# Side-chain preferences of a minibinder against a hemerythrin domain

## The starting design and its site

The starting design, a 63-residue minibinder, laid two helices across a mostly helical surface of a hemerythrin domain-containing protein from unclassified Anderseniella.

Target sequence: MPIYLLEPSGAGVQKLEQSLTEFRQHHRLKLKLCDALEDFADCLPNQVDVQSCLALSRCILPTVRNAQLMEETQLFPQLMQAYPDDRRLQASLDRLRQEHLEDDSFADEIACLLHDCGRTGKPSNAESAGYMLRGFFASIRRHVAFENECLIPLIEHKACS

Starting design: SSSRKEYAEALLEFLESKRKELDVIKQEPGEDPEEKERRISSLTNLIEVVLNYLQQQEAEAEQ

Computed backbone of the complex, before any changes:
Amino acid sequence: MPIYLLEPSGAGVQKLEQSLTEFRQHHRLKLKLCDALEDFADCLPNQVDVQSCLALSRCILPTVRNAQLMEETQLFPQLMQAYPDDRRLQASLDRLRQEHLEDDSFADEIACLLHDCGRTGKPSNAESAGYMLRGFFASIRRHVAFENECLIPLIEHKACS
Amino acid sequence: SSSRKEYAEALLEFLESKRKELDVIKQEPGEDPEEKERRISSLTNLIEVVLNYLQQQEAEAEQ
């Protein structure tokens, strides 16, 4: 077995276990955000809770970005160290980084939409707002599902080995 | 800045208002249990998202 595939101490395994805990926490939070956004979209056009709208507008970008930061600066490097020759993993991580860029841009648009709606008490175009919101939380849900399917088995395999 | 402090205070007041709303919903008699659970879940999700944001803002300010 190549030396770089061996964890020479328990520290590497403990880092992945801690990262898995953080990863799941970020995913849970993003899914709760998606649920909150879906509930907001279901109330359009007539039942806008302005205070909830303004609160969500402040929370959406940090929630998305903090998950991306943890993944890209902590989890992804740990996985590449654990599986340095795994070309499928590298390709998956490259795709996930691209999805992070798209999600960040979309989250910025949604934050602006929510901010404007919270300031005026209604969306300028409720149909368009509904499509944008649903497109966004569907994208986040798919991204989370792909990350779980792609990464959790690799993390758990290394932690059990 | 004073603007960031004002936002944090507004969000704390928001959280207190929503927690009271949640308590009221939990104690309401006669509501369809499935609809009551949906309302509780919806409000709980919103509270958790905002609370996590505020906790992260506090951690960043202490660095």

Binder helix 1 lay along the target from loop residue D49 to R58. Helix 2 covered the target's nonpolar L29, L33, L56, C59 and P62 and made polar contacts with its K32, D39 and N66. All structures and effects described here were computed from models of the interface, not measured.

## The two helices

The first design combined F14S, V50F and N52V. In the binder, F14 had rested against target Q51, S52 and A55, V50 against C59, and N52 against L29. The combination was predicted to weaken binding greatly. S14 reached only target Q51, F50 spread over A55, L56 and C59, and V52 stayed on L29. Lost ring contacts or crowding at position 50 may have outweighed a new hydrogen bond from binder K18 to target S52.

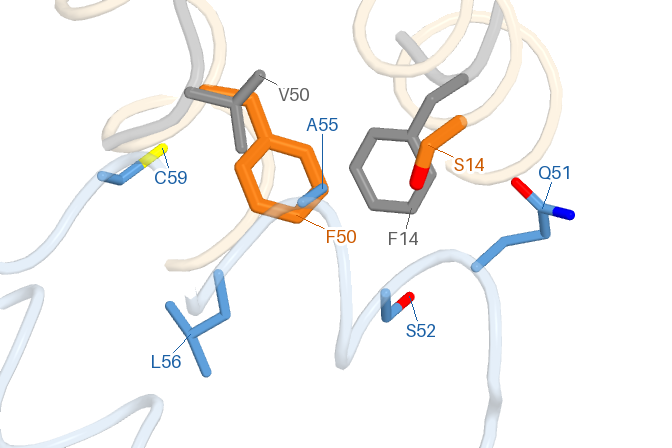
V50F and F14S are shown with target Q51, S52, A55, L56 and C59, with old side chains gray, new ones orange and target residues blue. Here and below, any dashes link polar atoms that lie close in one sampled model; the text counts only contacts that most of the models share.

N45Q lengthened an amide that had hydrogen-bonded to target K32. Predicted binding fell sharply. The binder adopted another pose, in which Q45 had no lasting partner, suggesting that the contact depended on the shorter side chain.

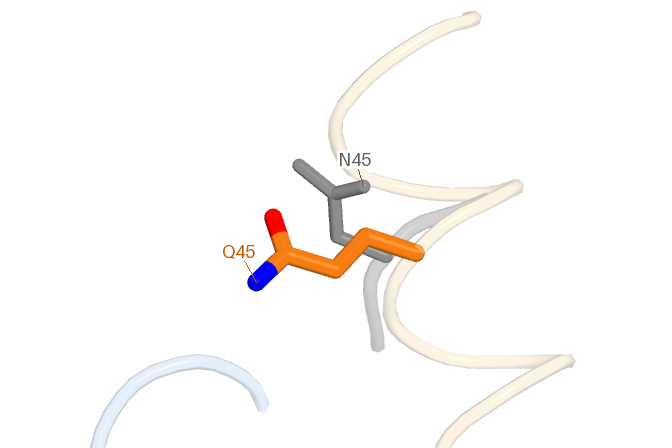
N45Q is shown with the old binder laid onto the new pose.

E9A removed a helix 1 charge that had no consistent contact with the target. Binding was expected to remain about the same. Alanine was equally uninvolved, which probably explained the indifference, and the replacement was not retained.

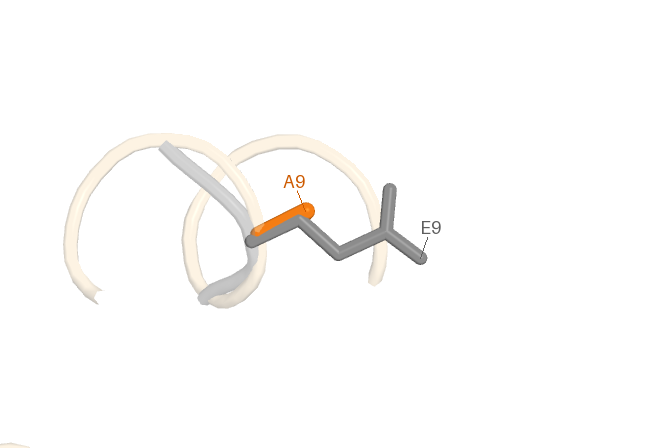
E9A is shown, with no target residue near enough to draw.

F14M, E48L and Y53F together altered the ring over target Q51, S52 and A55, a salt bridge to target K32, and a tyrosine against target C59 and P62. They were expected to hurt badly. No reliable pose emerged, so the loss could not be traced to any one contact.

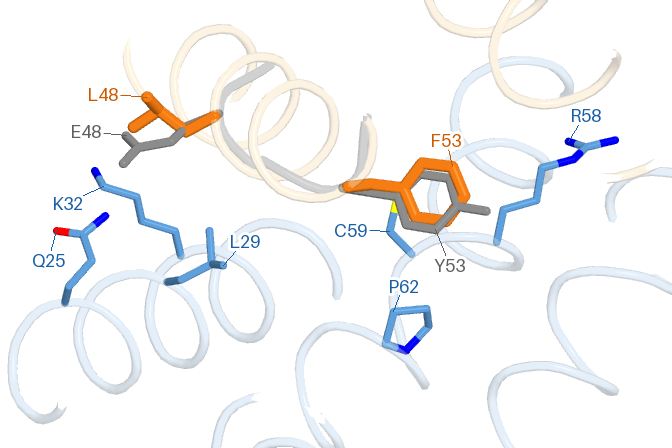
Y53F and E48L are overlaid on the earlier pose near target L29, K32, C59 and P62.

## Around the target's D49 loop and adjoining helix

The next design joined F14L to K18M and E48A, exchanging the same ring and the residues that had formed salt bridges with target D49 and K32. Modelled binding was much weaker. In a different pose, L14 met target A55, L56 and C59, while M18 and A48 lacked stable contacts. The two charge pairs may have helped to orient the binder.

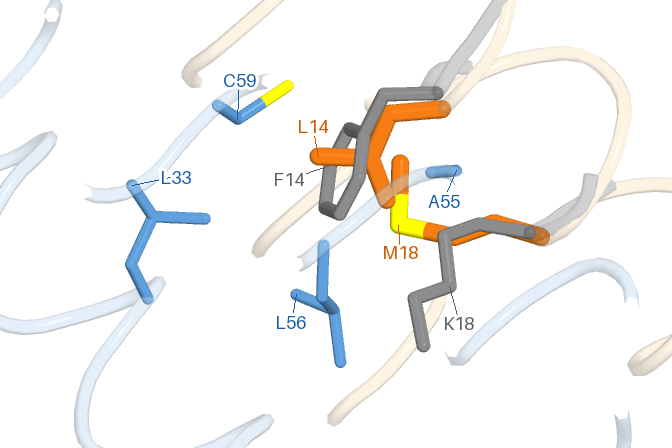
F14L and K18M are shown with target L33, A55, L56 and C59, the old binder laid onto the new pose.

F14Y alone added a hydroxyl to the ring beside target Q51, S52 and A55. It was predicted to weaken binding severely. The binder could not be placed with confidence, and the cause remained unclear.

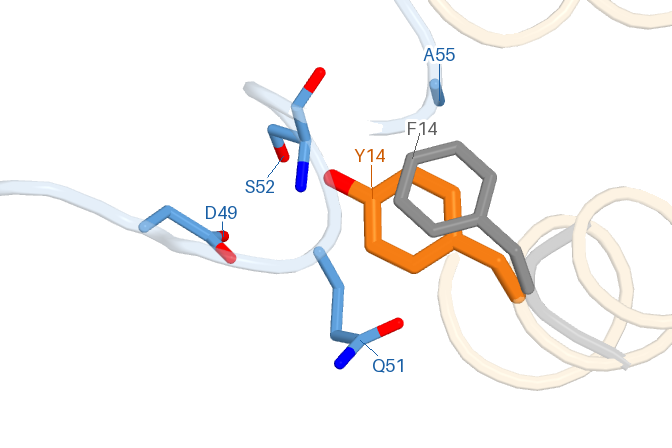
F14Y is overlaid on the earlier pose near target D49, Q51, S52 and A55.

V50I enlarged the valine touching target C59 by one carbon. A large predicted loss followed, with no dependable pose. Together with the design containing V50F, this suggested limited room at that position.

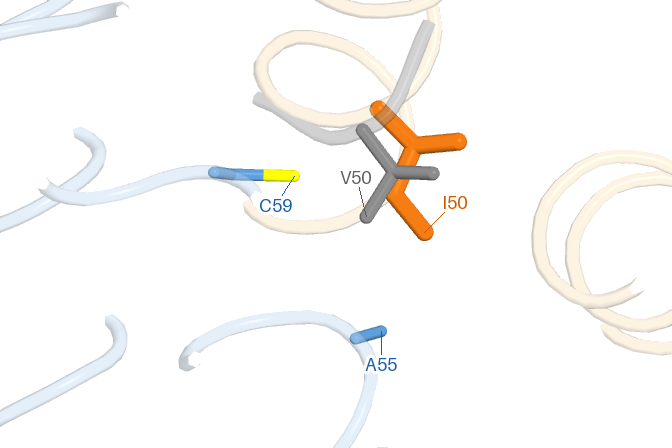
V50I is overlaid on the earlier pose beside target A55 and C59.

F14I, E48A and N52F changed the binder's contacts with the target's Q51, S52 and A55 patch, K32 and L29, respectively. The set was expected to hurt greatly. I14 lost target S52, A48 touched K32 without a salt bridge, and F52 remained on L29. Binder L11 gained target R58 and binder S17 hydrogen-bonded to target Q51, but these additions apparently did not compensate.

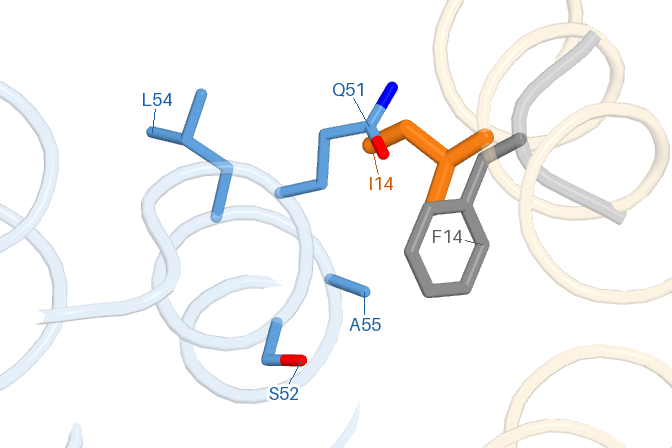
F14I is shown with target Q51, S52, L54 and A55.

K18L substituted a nonpolar side chain for the lysine paired with target D49. Binding was predicted to be far weaker, and no convincing pose was found. As with K18M, the result was consistent with this salt bridge anchoring helix 1.

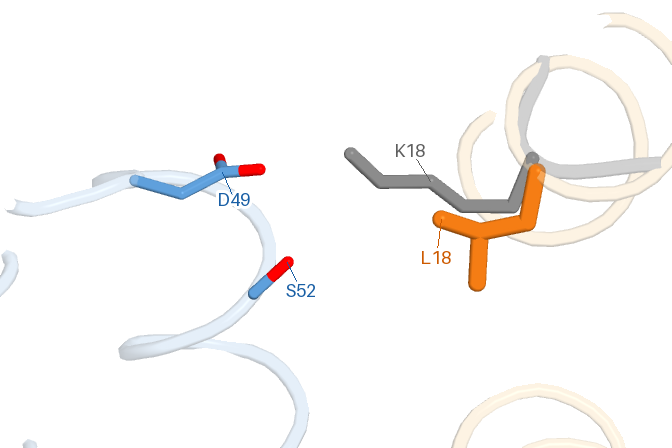
K18L is overlaid on the earlier pose near target D49 and S52.

## The charged rim

Y7E placed an acid where tyrosine had leaned against target R58. The replacement was predicted to strengthen binding. E7 preserved the contact and added a salt bridge, while binder L11 also reached R58. Charge complementarity was the likely reason, and this design succeeded the starting design as the running best.

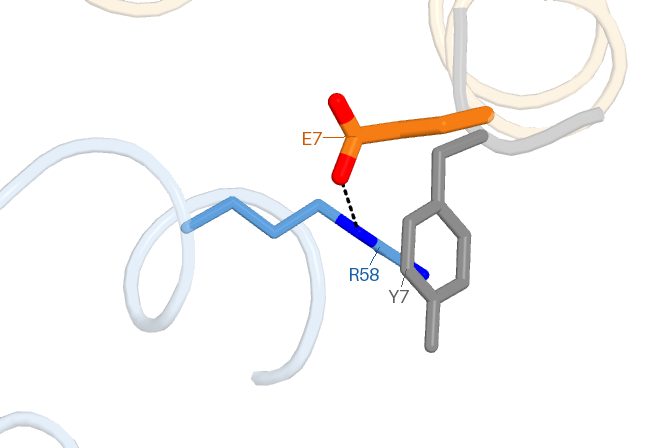
Y7E is shown with target R58.

On that background, F14Y was combined with S42V and V49W. F14 had covered its usual patch, S42 had hydrogen-bonded to target D39, and V49 had nestled among target K32, L33 and C59. Predicted binding dropped steeply, and the pose was uncertain. Valine could not supply the serine's hydrogen bond and tryptophan may have been too large, but neither effect was isolated.

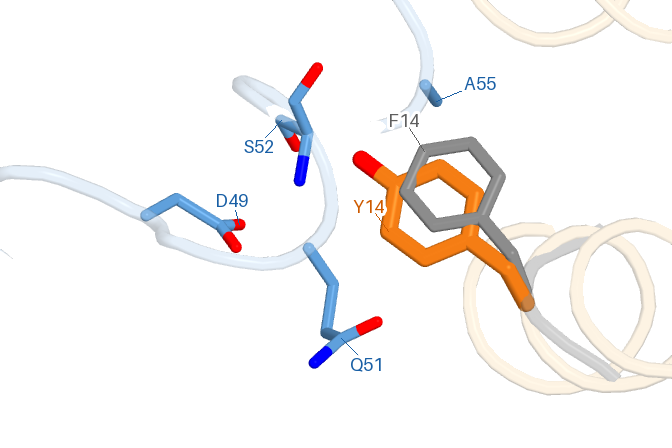
F14Y is laid onto the earlier pose with target D49, Q51, S52 and A55.

F14K, R38L and E48Q replaced the helix 1 ring, an arginine that grazed target D39, and a glutamate that bridged target R28 and K32 in the running best. This design was expected to hurt binding. K14 kept only target Q51, L38 had no persistent partner, and Q48 touched K32 with both salt bridges gone. Binder R4 also approached target R58, so repulsion may have compounded the lost contacts.

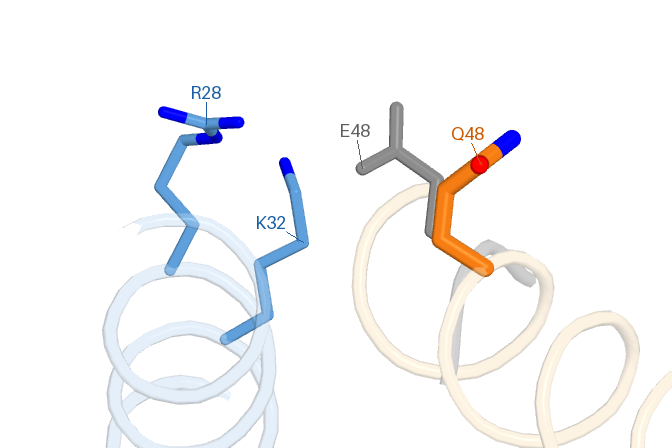
E48Q is shown with target R28 and K32.

E7N, L11I and E48R changed the acid paired with target R58, the leucine against target A55 and R58, and the acid paired with target R28 and K32. The models indicated much weaker binding. The pose shifted, N7 hydrogen-bonded to target K32, and binder N45 lost that partner; neither I11 nor R48 held a contact. Removing two acids and adding arginine probably suited this basic rim poorly.

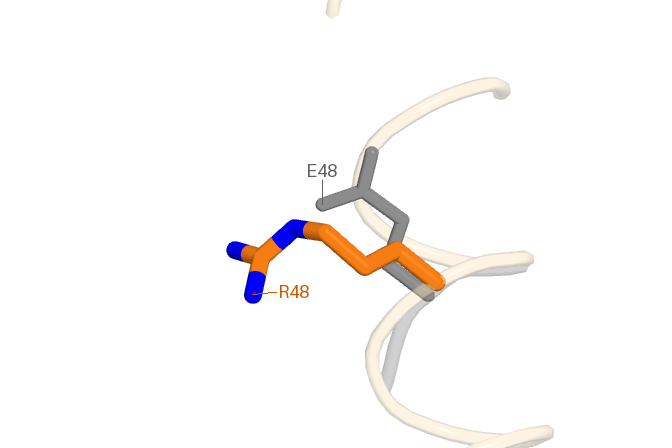
E48R is shown with the old binder superimposed on the new pose.

## The nonpolar centre and its borders

V49I extended the valine lying among target K32, L33 and C59. Predicted binding was essentially unchanged. I49 kept L33 and C59 but not K32, binder L46 gained target S52, and binder V50 lost C59. These changes perhaps cancelled, and valine stayed.

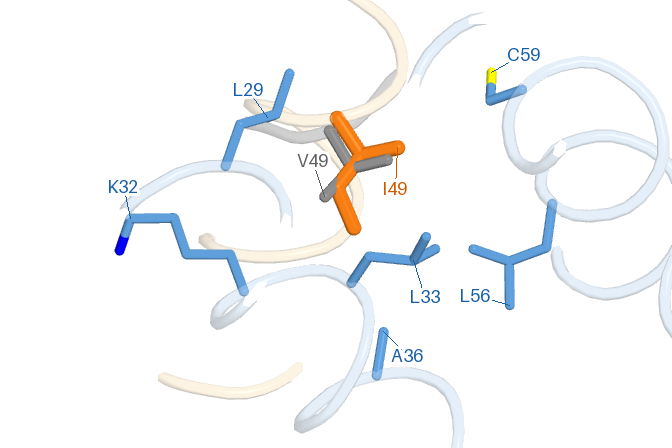
V49I is shown with target L29, K32, L33, A36, L56 and C59.

F14Y, S42H and E48A altered the ring on target Q51, S52 and A55, the serine bonded to target D39, and the acid bridging target R28 and K32. Together they were predicted to strengthen binding. Y14 retained the ring's contacts and hydrogen-bonded to target S52, while H42 bonded to D39 and also reached target A36. A48 still touched K32, and binder L46 gained target S52. These gains apparently outweighed losing the salt bridges, binder N45's hydrogen bond to K32 and binder V49's contact with C59. No single replacement could be credited, and all three entered the running best.

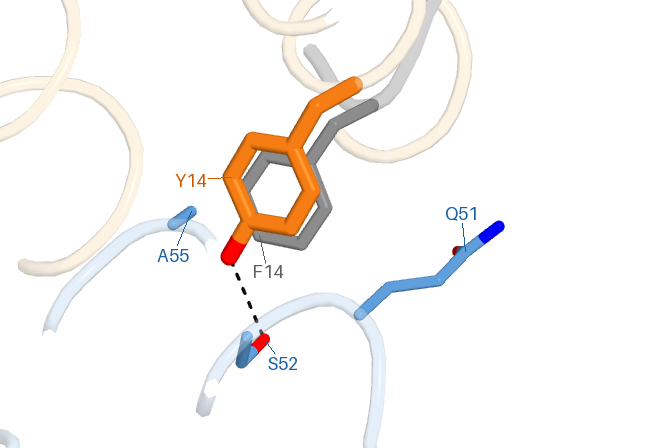
F14Y is shown with target Q51, S52 and A55.

V49I was then made in this background, where valine touched target K32 and L33. It was expected neither to help nor to hurt appreciably. I49 met target L33, L56 and C59 but left K32, apparently another even exchange, and it was not carried forward.

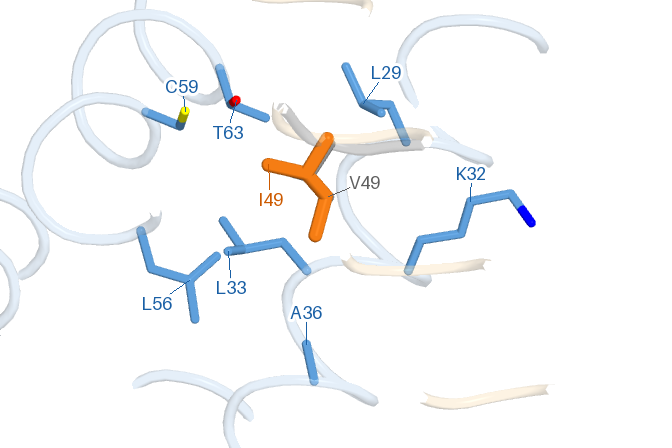
V49I is shown amid target L29, K32, L33, A36, L56, C59 and T63.

## The interface as a whole

The best design carried Y7E, F14Y, S42H and E48A. Its interface was modelled confidently, and its predicted binding was far stronger than that of the starting design.

Best design: SSSRKEEAEALLEYLESKRKELDVIKQEPGEDPEEKERRISHLTNLIAVVLNYLQQQEAEAEQ

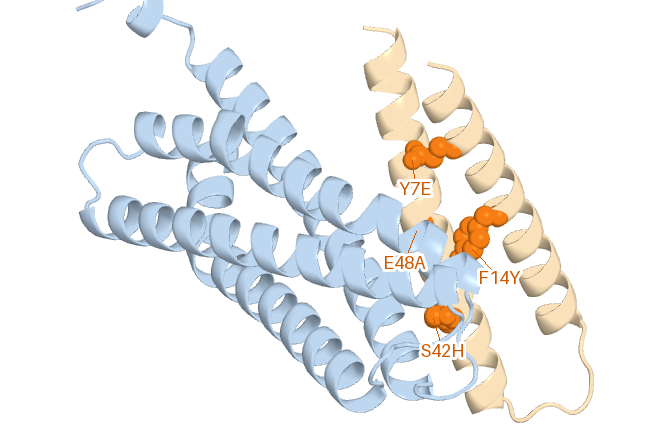
The whole complex is shown with the target pale blue, the binder pale orange and the side chains that differ from the start as orange spheres.

The predictions favored complementary charges on binder helix 1: an acid at position 7 for target R58 and lysine at 18 for target D49. Binder L11, L46, V49, V50 and Y53 covered the nonpolar centre, with N52 beside target L29. Position 49 accepted valine or isoleucine, whereas position 50 favored valine, and position 45 favored asparagine over glutamine beside target K32.

Binder position 14 appeared to prefer an aromatic ring over target Q51, S52 and A55, although nonaromatic residues were tried only in combinations. Tyrosine there was strongly disfavored alone and appeared in an improved design only alongside E7, a hydrogen-bonding histidine at 42 facing target D39, and alanine at 48. The predictions therefore favored keeping that set together, while avoiding a nonpolar residue at 18, longer side chains at 45 or 50 and, less certainly, tryptophan at 49 or positive charge facing the target's basic rim.